Mutational analysis of an antibody Fv designed against a family 13 glycoside hydrolase

The target is a bacterial family 13 glycoside hydrolase, possibly a single domain of it. Its site consists of strands and loops that present hydrophobic side chains, accessible backbone and arginines.

Target: MDKLQLNGNGKGRYSAKSMAKPINFLCIAPEAQEVCVIGDFNEWNGNSHAMNRQFDGSWSTQIDLPHGHHRYQFLIDGKPSLDPSANGVVRNEQNQRVSLIAVS

Starting design: VH: EVQLVQSGAEVKKPGASVKVSCKASGYIFFFFVMHWVRQAPGQGLEWIGGIILVKGEAFYRRKFQGRVTMTADTSTSTVYMELSSLRSEDTAVYYCARSEYVDTEFDYWGQGTLVTVSS VL: DVQVTQSPSSLSASVGDRVTITCRSSESIYSEYDFNSLSWYLHKPGKAPQLLIYEDYIRASGVPDRFSGSGSGTDFTLTISSLQPEDFATYYCQQSRINSATFGQGTKVEIK

Backbone model:
Amino acid sequence: MDKLQLNGNGKGRYSAKSMAKPINFLCIAPEAQEVCVIGDFNEWNGNSHAMNRQFDGSWSTQIDLPHGHHRYQFLIDGKPSLDPSANGVVRNEQNQRVSLIAVS
Amino acid sequence: EVQLVQSGAEVKKPGASVKVSCKASGYIFFFFVMHWVRQAPGQGLEWIGGIILVKGEAFYRRKFQGRVTMTADTSTSTVYMELSSLRSEDTAVYYCARSEYVDTEFDYWGQGTLVTVSS
Amino acid sequence: DVQVTQSPSSLSASVGDRVTITCRSSESIYSEYDFNSLSWYLHKPGKAPQLLIYEDYIRASGVPDRFSGSGSGTDFTLTISSLQPEDFATYYCQQSRINSATFGQGTKVEIK
């Protein structure tokens, strides 16, 4: 754990990533070939966060997320889906329903 | 396509328990919440509770806590509702219904299961 | 506990009439991150309930244009612009705000 820099050199010793918490995402889709999670944290890029298939047919990944609310959805073989275990549901700028997670 | 098929009618005595099943097909079971709703004769629809299938976590209307249990058999895509300590006012048609999230509309419903509680 | 109250409890109307049913929530079901979680269902004896309207105004797939929903805050309305013989049913509103799904008591619509 490094100390804060006091000199104001334009590069702080803290970043949003260093203050982030590891958040686990889980999706159960035994017949899916590919599952991704997309959201605010990866600019909704379907190629950024492929999830890992487990033996039991579930899919998981861990993403470090800062405190606050994050919007996301799963892509199941390219088709969007909500996370029923999320903290909420909201609409995005394209008027699509997406999941909401609150990181405290 | 999407189907929710419920078990057949039941006749029970006061004090007994009943377990109603709801078999889901035509969609990915774990992406949804399953709810139970009942309608007593001459009455409106009454929500009982639901289960978040990916988590296996049930939540119940306060009125039913302590008497109702909702479970799922993931291998058969079947949800169960068990209501114990039955009374005559529990006579109703019981429906399962699904939603995408706990706070969203119920888009598909089962055909209903009549439960009659009589001495 | 959010309560919803429907009005009227029953009505009789002729084919072609405009029918209006209201639903009032005991507290606002809107939030800055959500939509109004208010839905309307049609229920006929011996059949499963059928979703008509969700998010207070959006018609479900396959629902005819004569059905519309509107509302704000705590006051919501279902309108049938031109009643058809198949519209004889009981109608329910539902709020589904977090862990508190609650149905109105129903409105029975009878066709003369």

All structures and changes in binding come from computational prediction, without laboratory measurement. The prefixes H: and L: mark the antibody's heavy and light chains, and unprefixed residues belong to the target. Numbering is sequential along each chain. Each round modifies the working design, the best so far, which is initially the starting design.

Round 1. The mutations are H:valine 54 to glutamine and L:glutamate 55 to tyrosine. In CDR-H2, H:Val54 rests against Ile28 and Pro84, while L:Glu55 in CDR-L2 forms salt bridges with Arg91 and Arg97. Predicted affinity decreases sharply, and no reliable complex emerges. Losing either a hydrophobic contact or a complementary charge could be responsible.

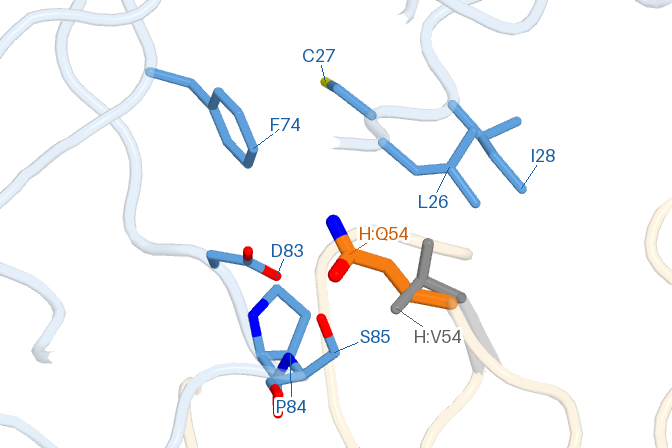
H:valine 54 to glutamine is overlaid on the earlier pose near Ile28 and Pro84, with the old side chain gray, the new one orange and target residues blue. Each close-up shows one of several predicted models, with close polar atoms joined by dashes; the description keeps to bonds found in a majority of the models.

Round 2. This round combines H:isoleucine 28 to valine, H:phenylalanine 30 to lysine and H:valine 54 to histidine. In CDR-H1, H:Ile28 grazes the target's Ile28 and Ile76, and H:Phe30 lies against Ile28, as does H:Val54. The modelled interface deteriorates severely, leaving the antibody's placement uncertain. Lysine and histidine may be too polar for this hydrophobic patch.

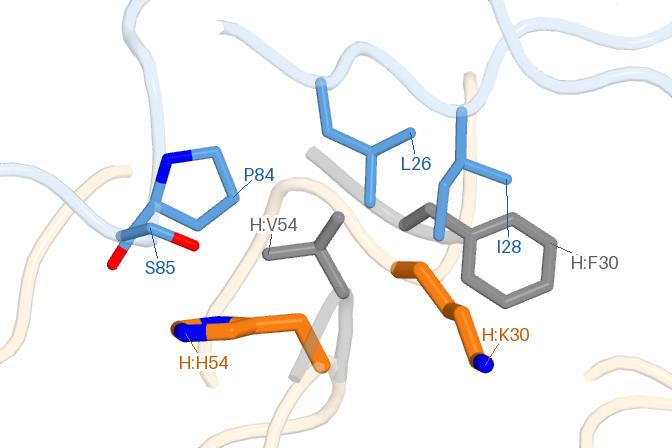
H:valine 54 to histidine and H:phenylalanine 30 to lysine appear with Leu26, Ile28 and Pro84.

Round 3. H:valine 33 to methionine accompanies H:threonine 104 to asparagine. The original residues make only glancing contact, H:Val33 (CDR-H1) with Pro84 and H:Thr104 (CDR-H3) with Val89 and Arg97. A large decrease in predicted affinity follows. No dependable pose results, and such marginal contacts do not explain the loss.

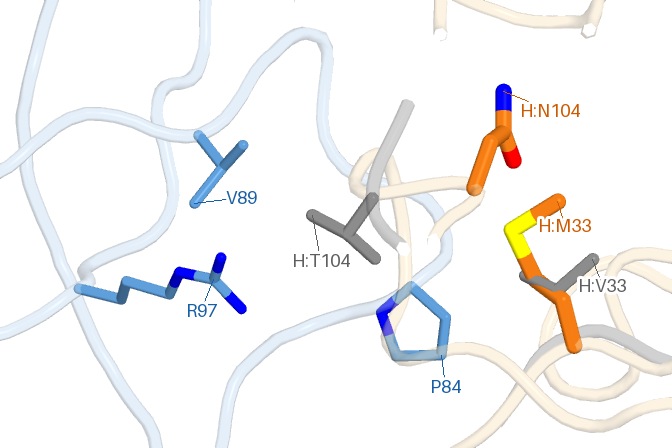
H:threonine 104 to asparagine and H:valine 33 to methionine are overlaid on the earlier pose near Pro84, Val89 and Arg97.

Round 4. H:phenylalanine 30 to arginine and L:glutamate 55 to asparagine replace the ring against Ile28 and the acid paired with Arg91 and Arg97. The modelled interface deteriorates greatly, and its geometry becomes uncertain. Neutral asparagine cannot form the salt bridges, and arginine probably suits Ile28 poorly.

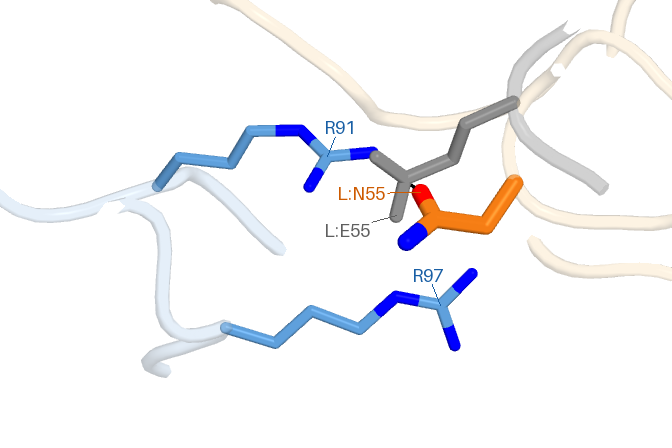
L:glutamate 55 to asparagine is shown with Arg91 and Arg97.

Round 5. H:phenylalanine 30 to valine, beside Ile28, is paired with H:tyrosine 101 to phenylalanine. In CDR-H3, H:Tyr101 contacts Pro84, Ala86, Gly88 and Val89 and hydrogen-bonds to the backbone of Ala86, Asn87 and Gly88. Predicted affinity decreases steeply, with no trustworthy pose. The missing hydroxyl is a plausible cause, although reduced coverage of Ile28 may contribute.

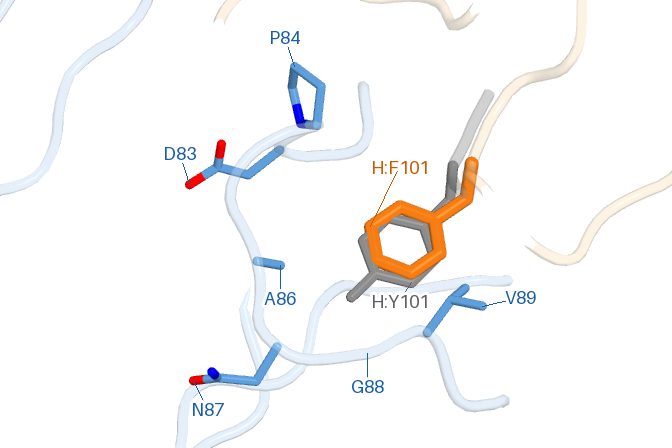
H:tyrosine 101 to phenylalanine is shown beside Pro84 and Ala86 through Val89.

Round 6. The mutations are H:lysine 55 to asparagine, H:tyrosine 101 to leucine and L:aspartate 34 to arginine. H:Lys55 (CDR-H2) touches Ser85, H:Tyr101 bonds to the target backbone, and L:Asp34 (CDR-L1) has no consistent partner. The modelled interface deteriorates markedly and has no clear arrangement. Leucine's inability to form side-chain hydrogen bonds may be part of the reason.

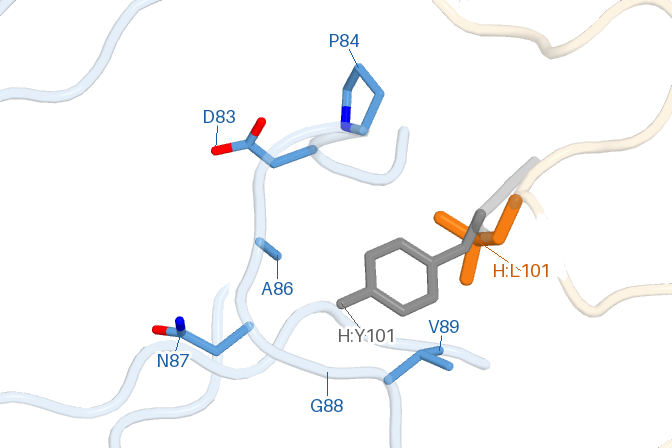
H:tyrosine 101 to leucine appears with Pro84 and Ala86 through Val89.

Round 7. H:valine 54 to tyrosine, H:lysine 55 to glutamine and H:threonine 104 to tryptophan are made together. The first two positions contact Ile28, Pro84 and Ser85, and the third brushes Val89 and Arg97. Predicted affinity decreases greatly. The antibody cannot be placed reliably, perhaps because the large rings crowd the interface.

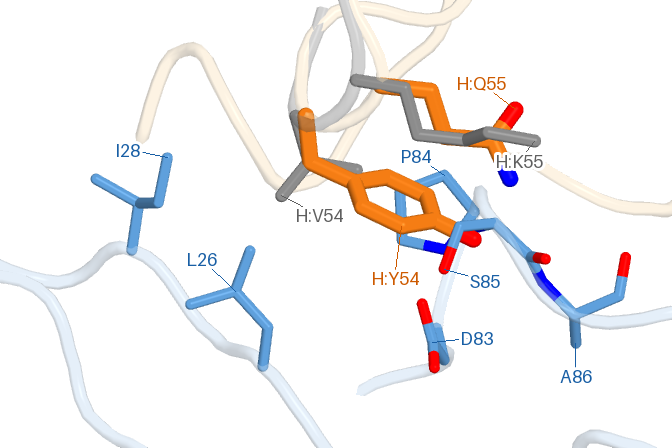
H:valine 54 to tyrosine and H:lysine 55 to glutamine are overlaid on the earlier pose near Ile28, Pro84 and Ser85.

Round 8. H:tyrosine 101 to threonine and H:glutamate 105 to aspartate alter the CDR-H3 residues that engage the target backbone and form a salt bridge with Arg97, respectively. The modelled interface deteriorates sharply, without a settled pose. A hydroxyl and a negative charge remain, but may no longer be positioned to meet their partners.

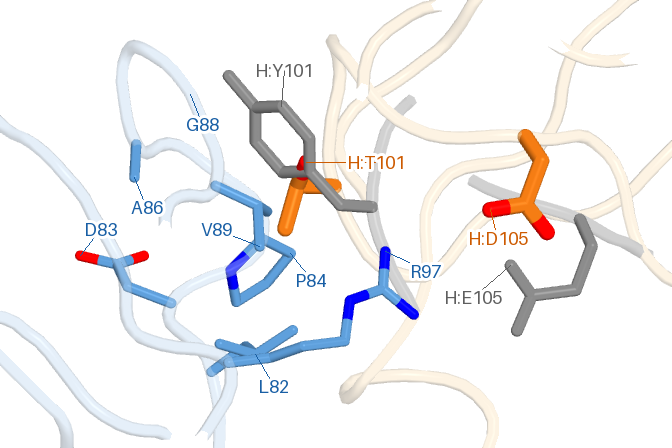
H:tyrosine 101 to threonine and H:glutamate 105 to aspartate appear with Ala86, Gly88, Val89 and Arg97.

Round 9. The sole mutation is H:threonine 104 to isoleucine, at the fringe of Val89 and Arg97. Predicted affinity decreases steeply, and no convincing complex forms. The contacts offer no clear explanation, though the larger side chain may fit poorly in this version of CDR-H3.

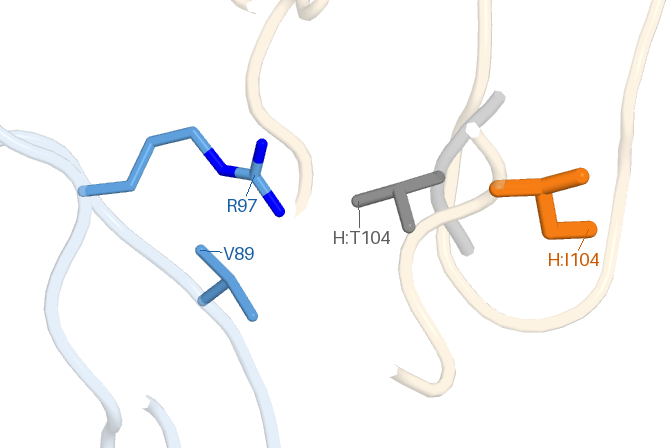
H:threonine 104 to isoleucine is shown with Val89 and Arg97.

Round 10. H:tyrosine 101 to asparagine is combined with L:isoleucine 58 to tyrosine. H:Tyr101 bonds to the backbone from Ala86 to Gly88, while L:Ile58 in CDR-L2 scarcely reaches Arg91. The modelled interface improves, and both mutations enter the working design. H:Asn101 hydrogen-bonds to the Ala86 backbone and touches Val89, while L:Tyr58 lies against Arg91 and hydrogen-bonds to Asn95. Elsewhere, H:Val54 gains Leu26, H:Thr104 settles against Val89, H:Ile52 shifts from Pro84 to Ser85, and H:Phe31 loses Cys27 and Ser81. The amide seems to preserve backbone recognition while the new ring extends the interface, but their contributions cannot be separated.

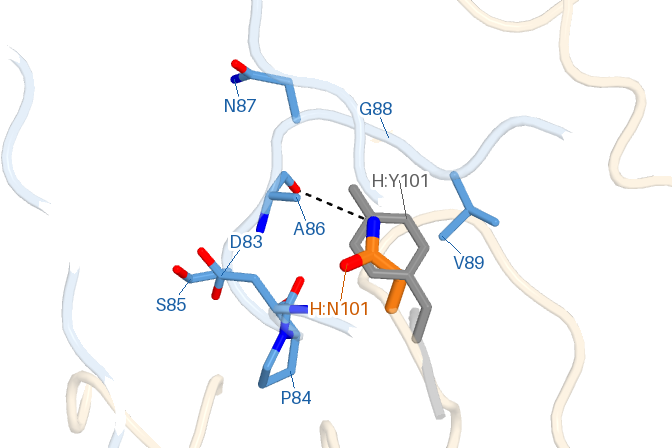
H:tyrosine 101 to asparagine is shown beside Asp83 through Val89.

Round 11. H:phenylalanine 30 to methionine and H:threonine 104 to leucine change residues resting on Ile28 and Val89, respectively. Predicted affinity decreases markedly. Both contacts persist, H:Leu104 also reaches Arg97, and H:Asp103 gains a bond to the Val89 backbone. However, H:Asn101 loses its bond to Ala86 and H:Val54 leaves Leu26, suggesting an unfavorable shift across the interface.

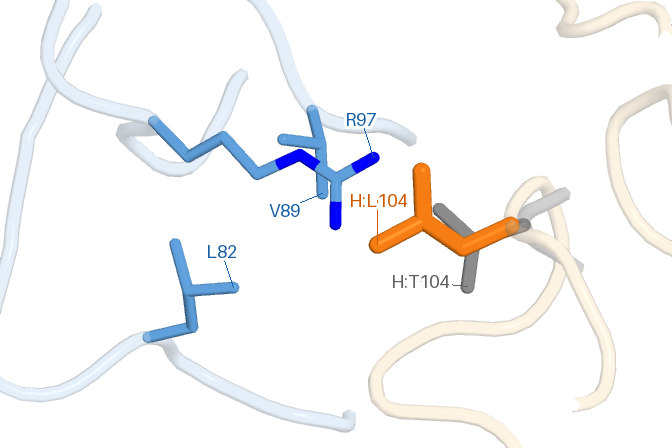
H:threonine 104 to leucine appears with Leu82, Val89 and Arg97.

Round 12. The mutations are H:valine 102 to proline and L:isoleucine 98 to alanine. H:Val102 skims Pro84 and Ala86, and L:Ile98 in CDR-L3 contacts Asn87. Predicted affinity is essentially unchanged, and neither mutation is kept. H:Pro102 still grazes Pro84, whereas L:Ala98 makes no lasting contact, so that packing against Asn87 appears dispensable.

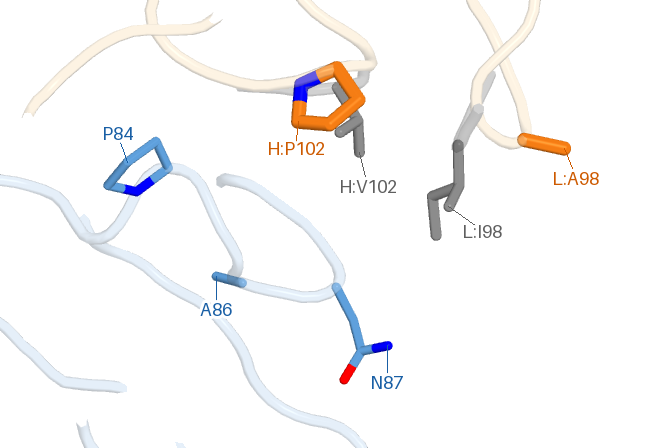
H:valine 102 to proline and L:isoleucine 98 to alanine appear with Pro84, Ala86 and Asn87.

Round 13. This round combines H:isoleucine 52 to glutamine, L:phenylalanine 35 to glutamate and L:glutamate 55 to tyrosine. The original residues meet Ser85, Val89 and the Arg91/Arg97 pair, respectively. The modelled interface deteriorates severely, and the pose is unresolved. Likely liabilities are the lost salt bridges and a charge beside hydrophobic Val89.

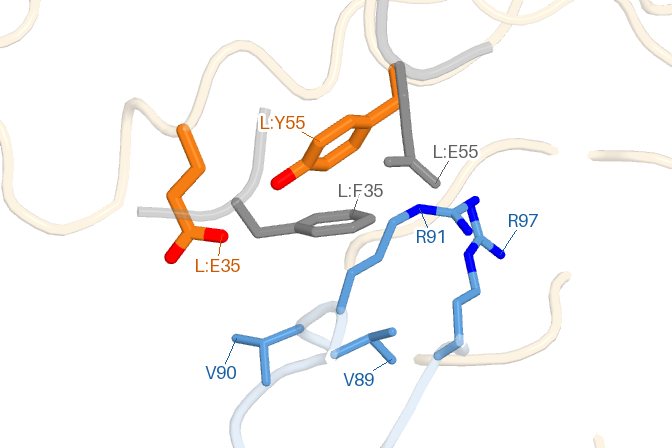
L:glutamate 55 to tyrosine and L:phenylalanine 35 to glutamate are overlaid on the earlier pose near Val89, Arg91 and Arg97.

Round 14. H:valine 102 to tyrosine changes a residue in light contact with Pro84 and Ala86. Predicted affinity decreases sharply, leaving no credible pose. Since proline is tolerated here, the position may have room only for compact side chains.

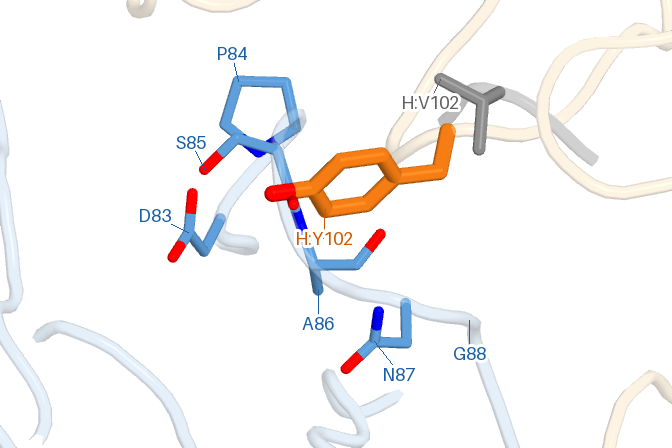
H:valine 102 to tyrosine is overlaid on the earlier pose beside Asp83 through Gly88.

Round 15. H:lysine 55 to arginine changes a residue lying against Ser85. Predicted affinity increases, and the mutation joins the working design. H:Arg55 keeps that contact and hydrogen-bonds to Ser85 and the Asn24 backbone. L:Tyr33 also exchanges Asn87 and Ala102 for Val90 and a hydrogen bond to His69. The guanidinium group probably helps by offering more hydrogen-bond donors with the same charge.

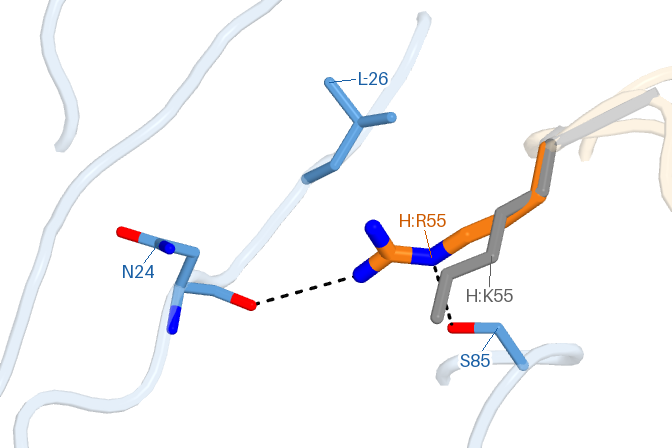
H:lysine 55 to arginine is shown with Asn24, Leu26 and Ser85.

Round 16. H:phenylalanine 30 to lysine and L:tyrosine 58 to arginine replace the ring on Ile28 and the ring that engages Arg91 and Asn95. The modelled interface deteriorates greatly. H:Lys30 only brushes Ile28 and Pro84, and L:Arg58 keeps both partners but brings a positive charge close to Arg91. The bonds to Asn24 and His69 also disappear. Poorer hydrophobic packing and charge repulsion may both contribute.

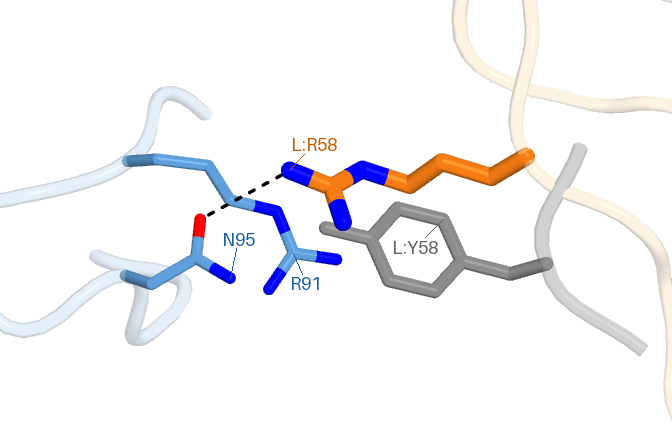
L:tyrosine 58 to arginine appears with Arg91 and Asn95.

Round 17. H:asparagine 101 to glutamate accompanies L:glutamate 32 to threonine. H:Asn101 now sits against Gly88 and Val89, and L:Glu32 in CDR-L1 grazes His69. Predicted affinity decreases steeply, with no reliable placement. Glutamate may be unsuitable because its carboxylate cannot donate hydrogen bonds to nearby backbone carbonyls.

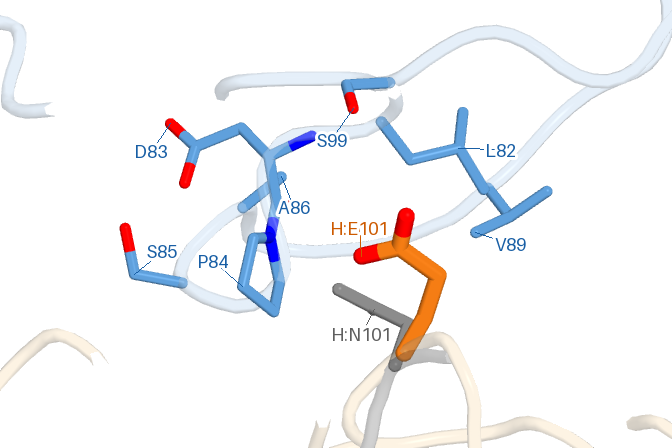
H:asparagine 101 to glutamate is overlaid on the earlier pose near Asp83, Pro84, Ala86 and Val89.

Round 18. The mutations are H:phenylalanine 31 to serine, H:aspartate 103 to asparagine and H:threonine 104 to isoleucine. H:Phe31 contacts Ile76, H:Asp103 touches Gly88 and bonds to the Val89 backbone, and H:Thr104 rests on Val89. The modelled interface improves, and all three are kept. H:Ser31 makes only light contacts, H:Asn103 bonds to the Asn87 backbone, and H:Ile104 stays against Val89. H:Ile28 now covers Ile76, H:Val33 meets Pro84 and H:Val54 gains Cys27, although H:Arg55 loses its Asn24 bond and Ser85 packing, and H:Glu100 its salt bridge to Arg97. The smaller serine may let its neighbors approach, but no mutation is isolated. The contrast with round 9 suggests that the effect of H:Ile104 depends on its surroundings.

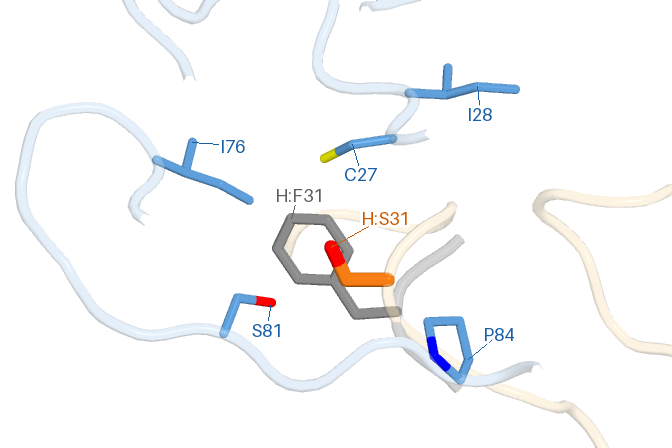
H:phenylalanine 31 to serine is shown with Ile76, Ser81 and Pro84.

The best design carries the mutations of rounds 10, 15 and 18, and its predicted affinity is far above that of the starting design.

Final design: VH: EVQLVQSGAEVKKPGASVKVSCKASGYIFFSFVMHWVRQAPGQGLEWIGGIILVRGEAFYRRKFQGRVTMTADTSTSTVYMELSSLRSEDTAVYYCARSENVNIEFDYWGQGTLVTVSS VL: DVQVTQSPSSLSASVGDRVTITCRSSESIYSEYDFNSLSWYLHKPGKAPQLLIYEDYYRASGVPDRFSGSGSGTDFTLTISSLQPEDFATYYCQQSRINSATFGQGTKVEIK

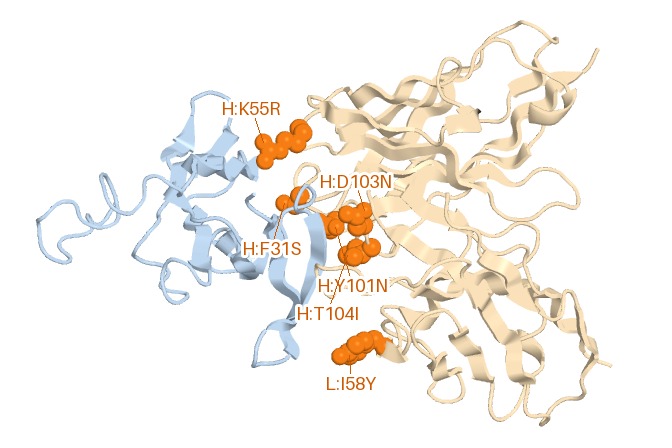
The final complex shows the target in pale blue, the antibody in pale orange and side chains that differ from the start as orange spheres.

The predictions favor a binder that serves three parts of the site. The hydrophobic surface around Leu26, Ile28, Ile76 and Pro84 suits the nonpolar side chains of H:Ile28, H:Phe30, H:Val33 and H:Val54. The segment from Asp83 to Asn87 suits hydrogen-bond donors, with H:Asn101 and H:Asn103 addressing its backbone and H:Arg55 bonding to Ser85, while H:Ile104 and L:Phe35 cover neighboring Val89 and Gly88. The basic patch of Arg91 and Arg97 suits the acids L:Glu55 and H:Glu105, flanked by the rings of L:Tyr54 and L:Tyr58.

The predictions disfavor a bulky ring in place of H:Val102. Less certainly, because the evidence comes from combined mutations, they also disfavor replacing H:Phe30 or H:Val54, neutralizing L:Glu55, placing positive charge beside Arg91, and putting a nonpolar or acidic side chain at H:101. They support isoleucine at H:104 only alongside the other retained mutations.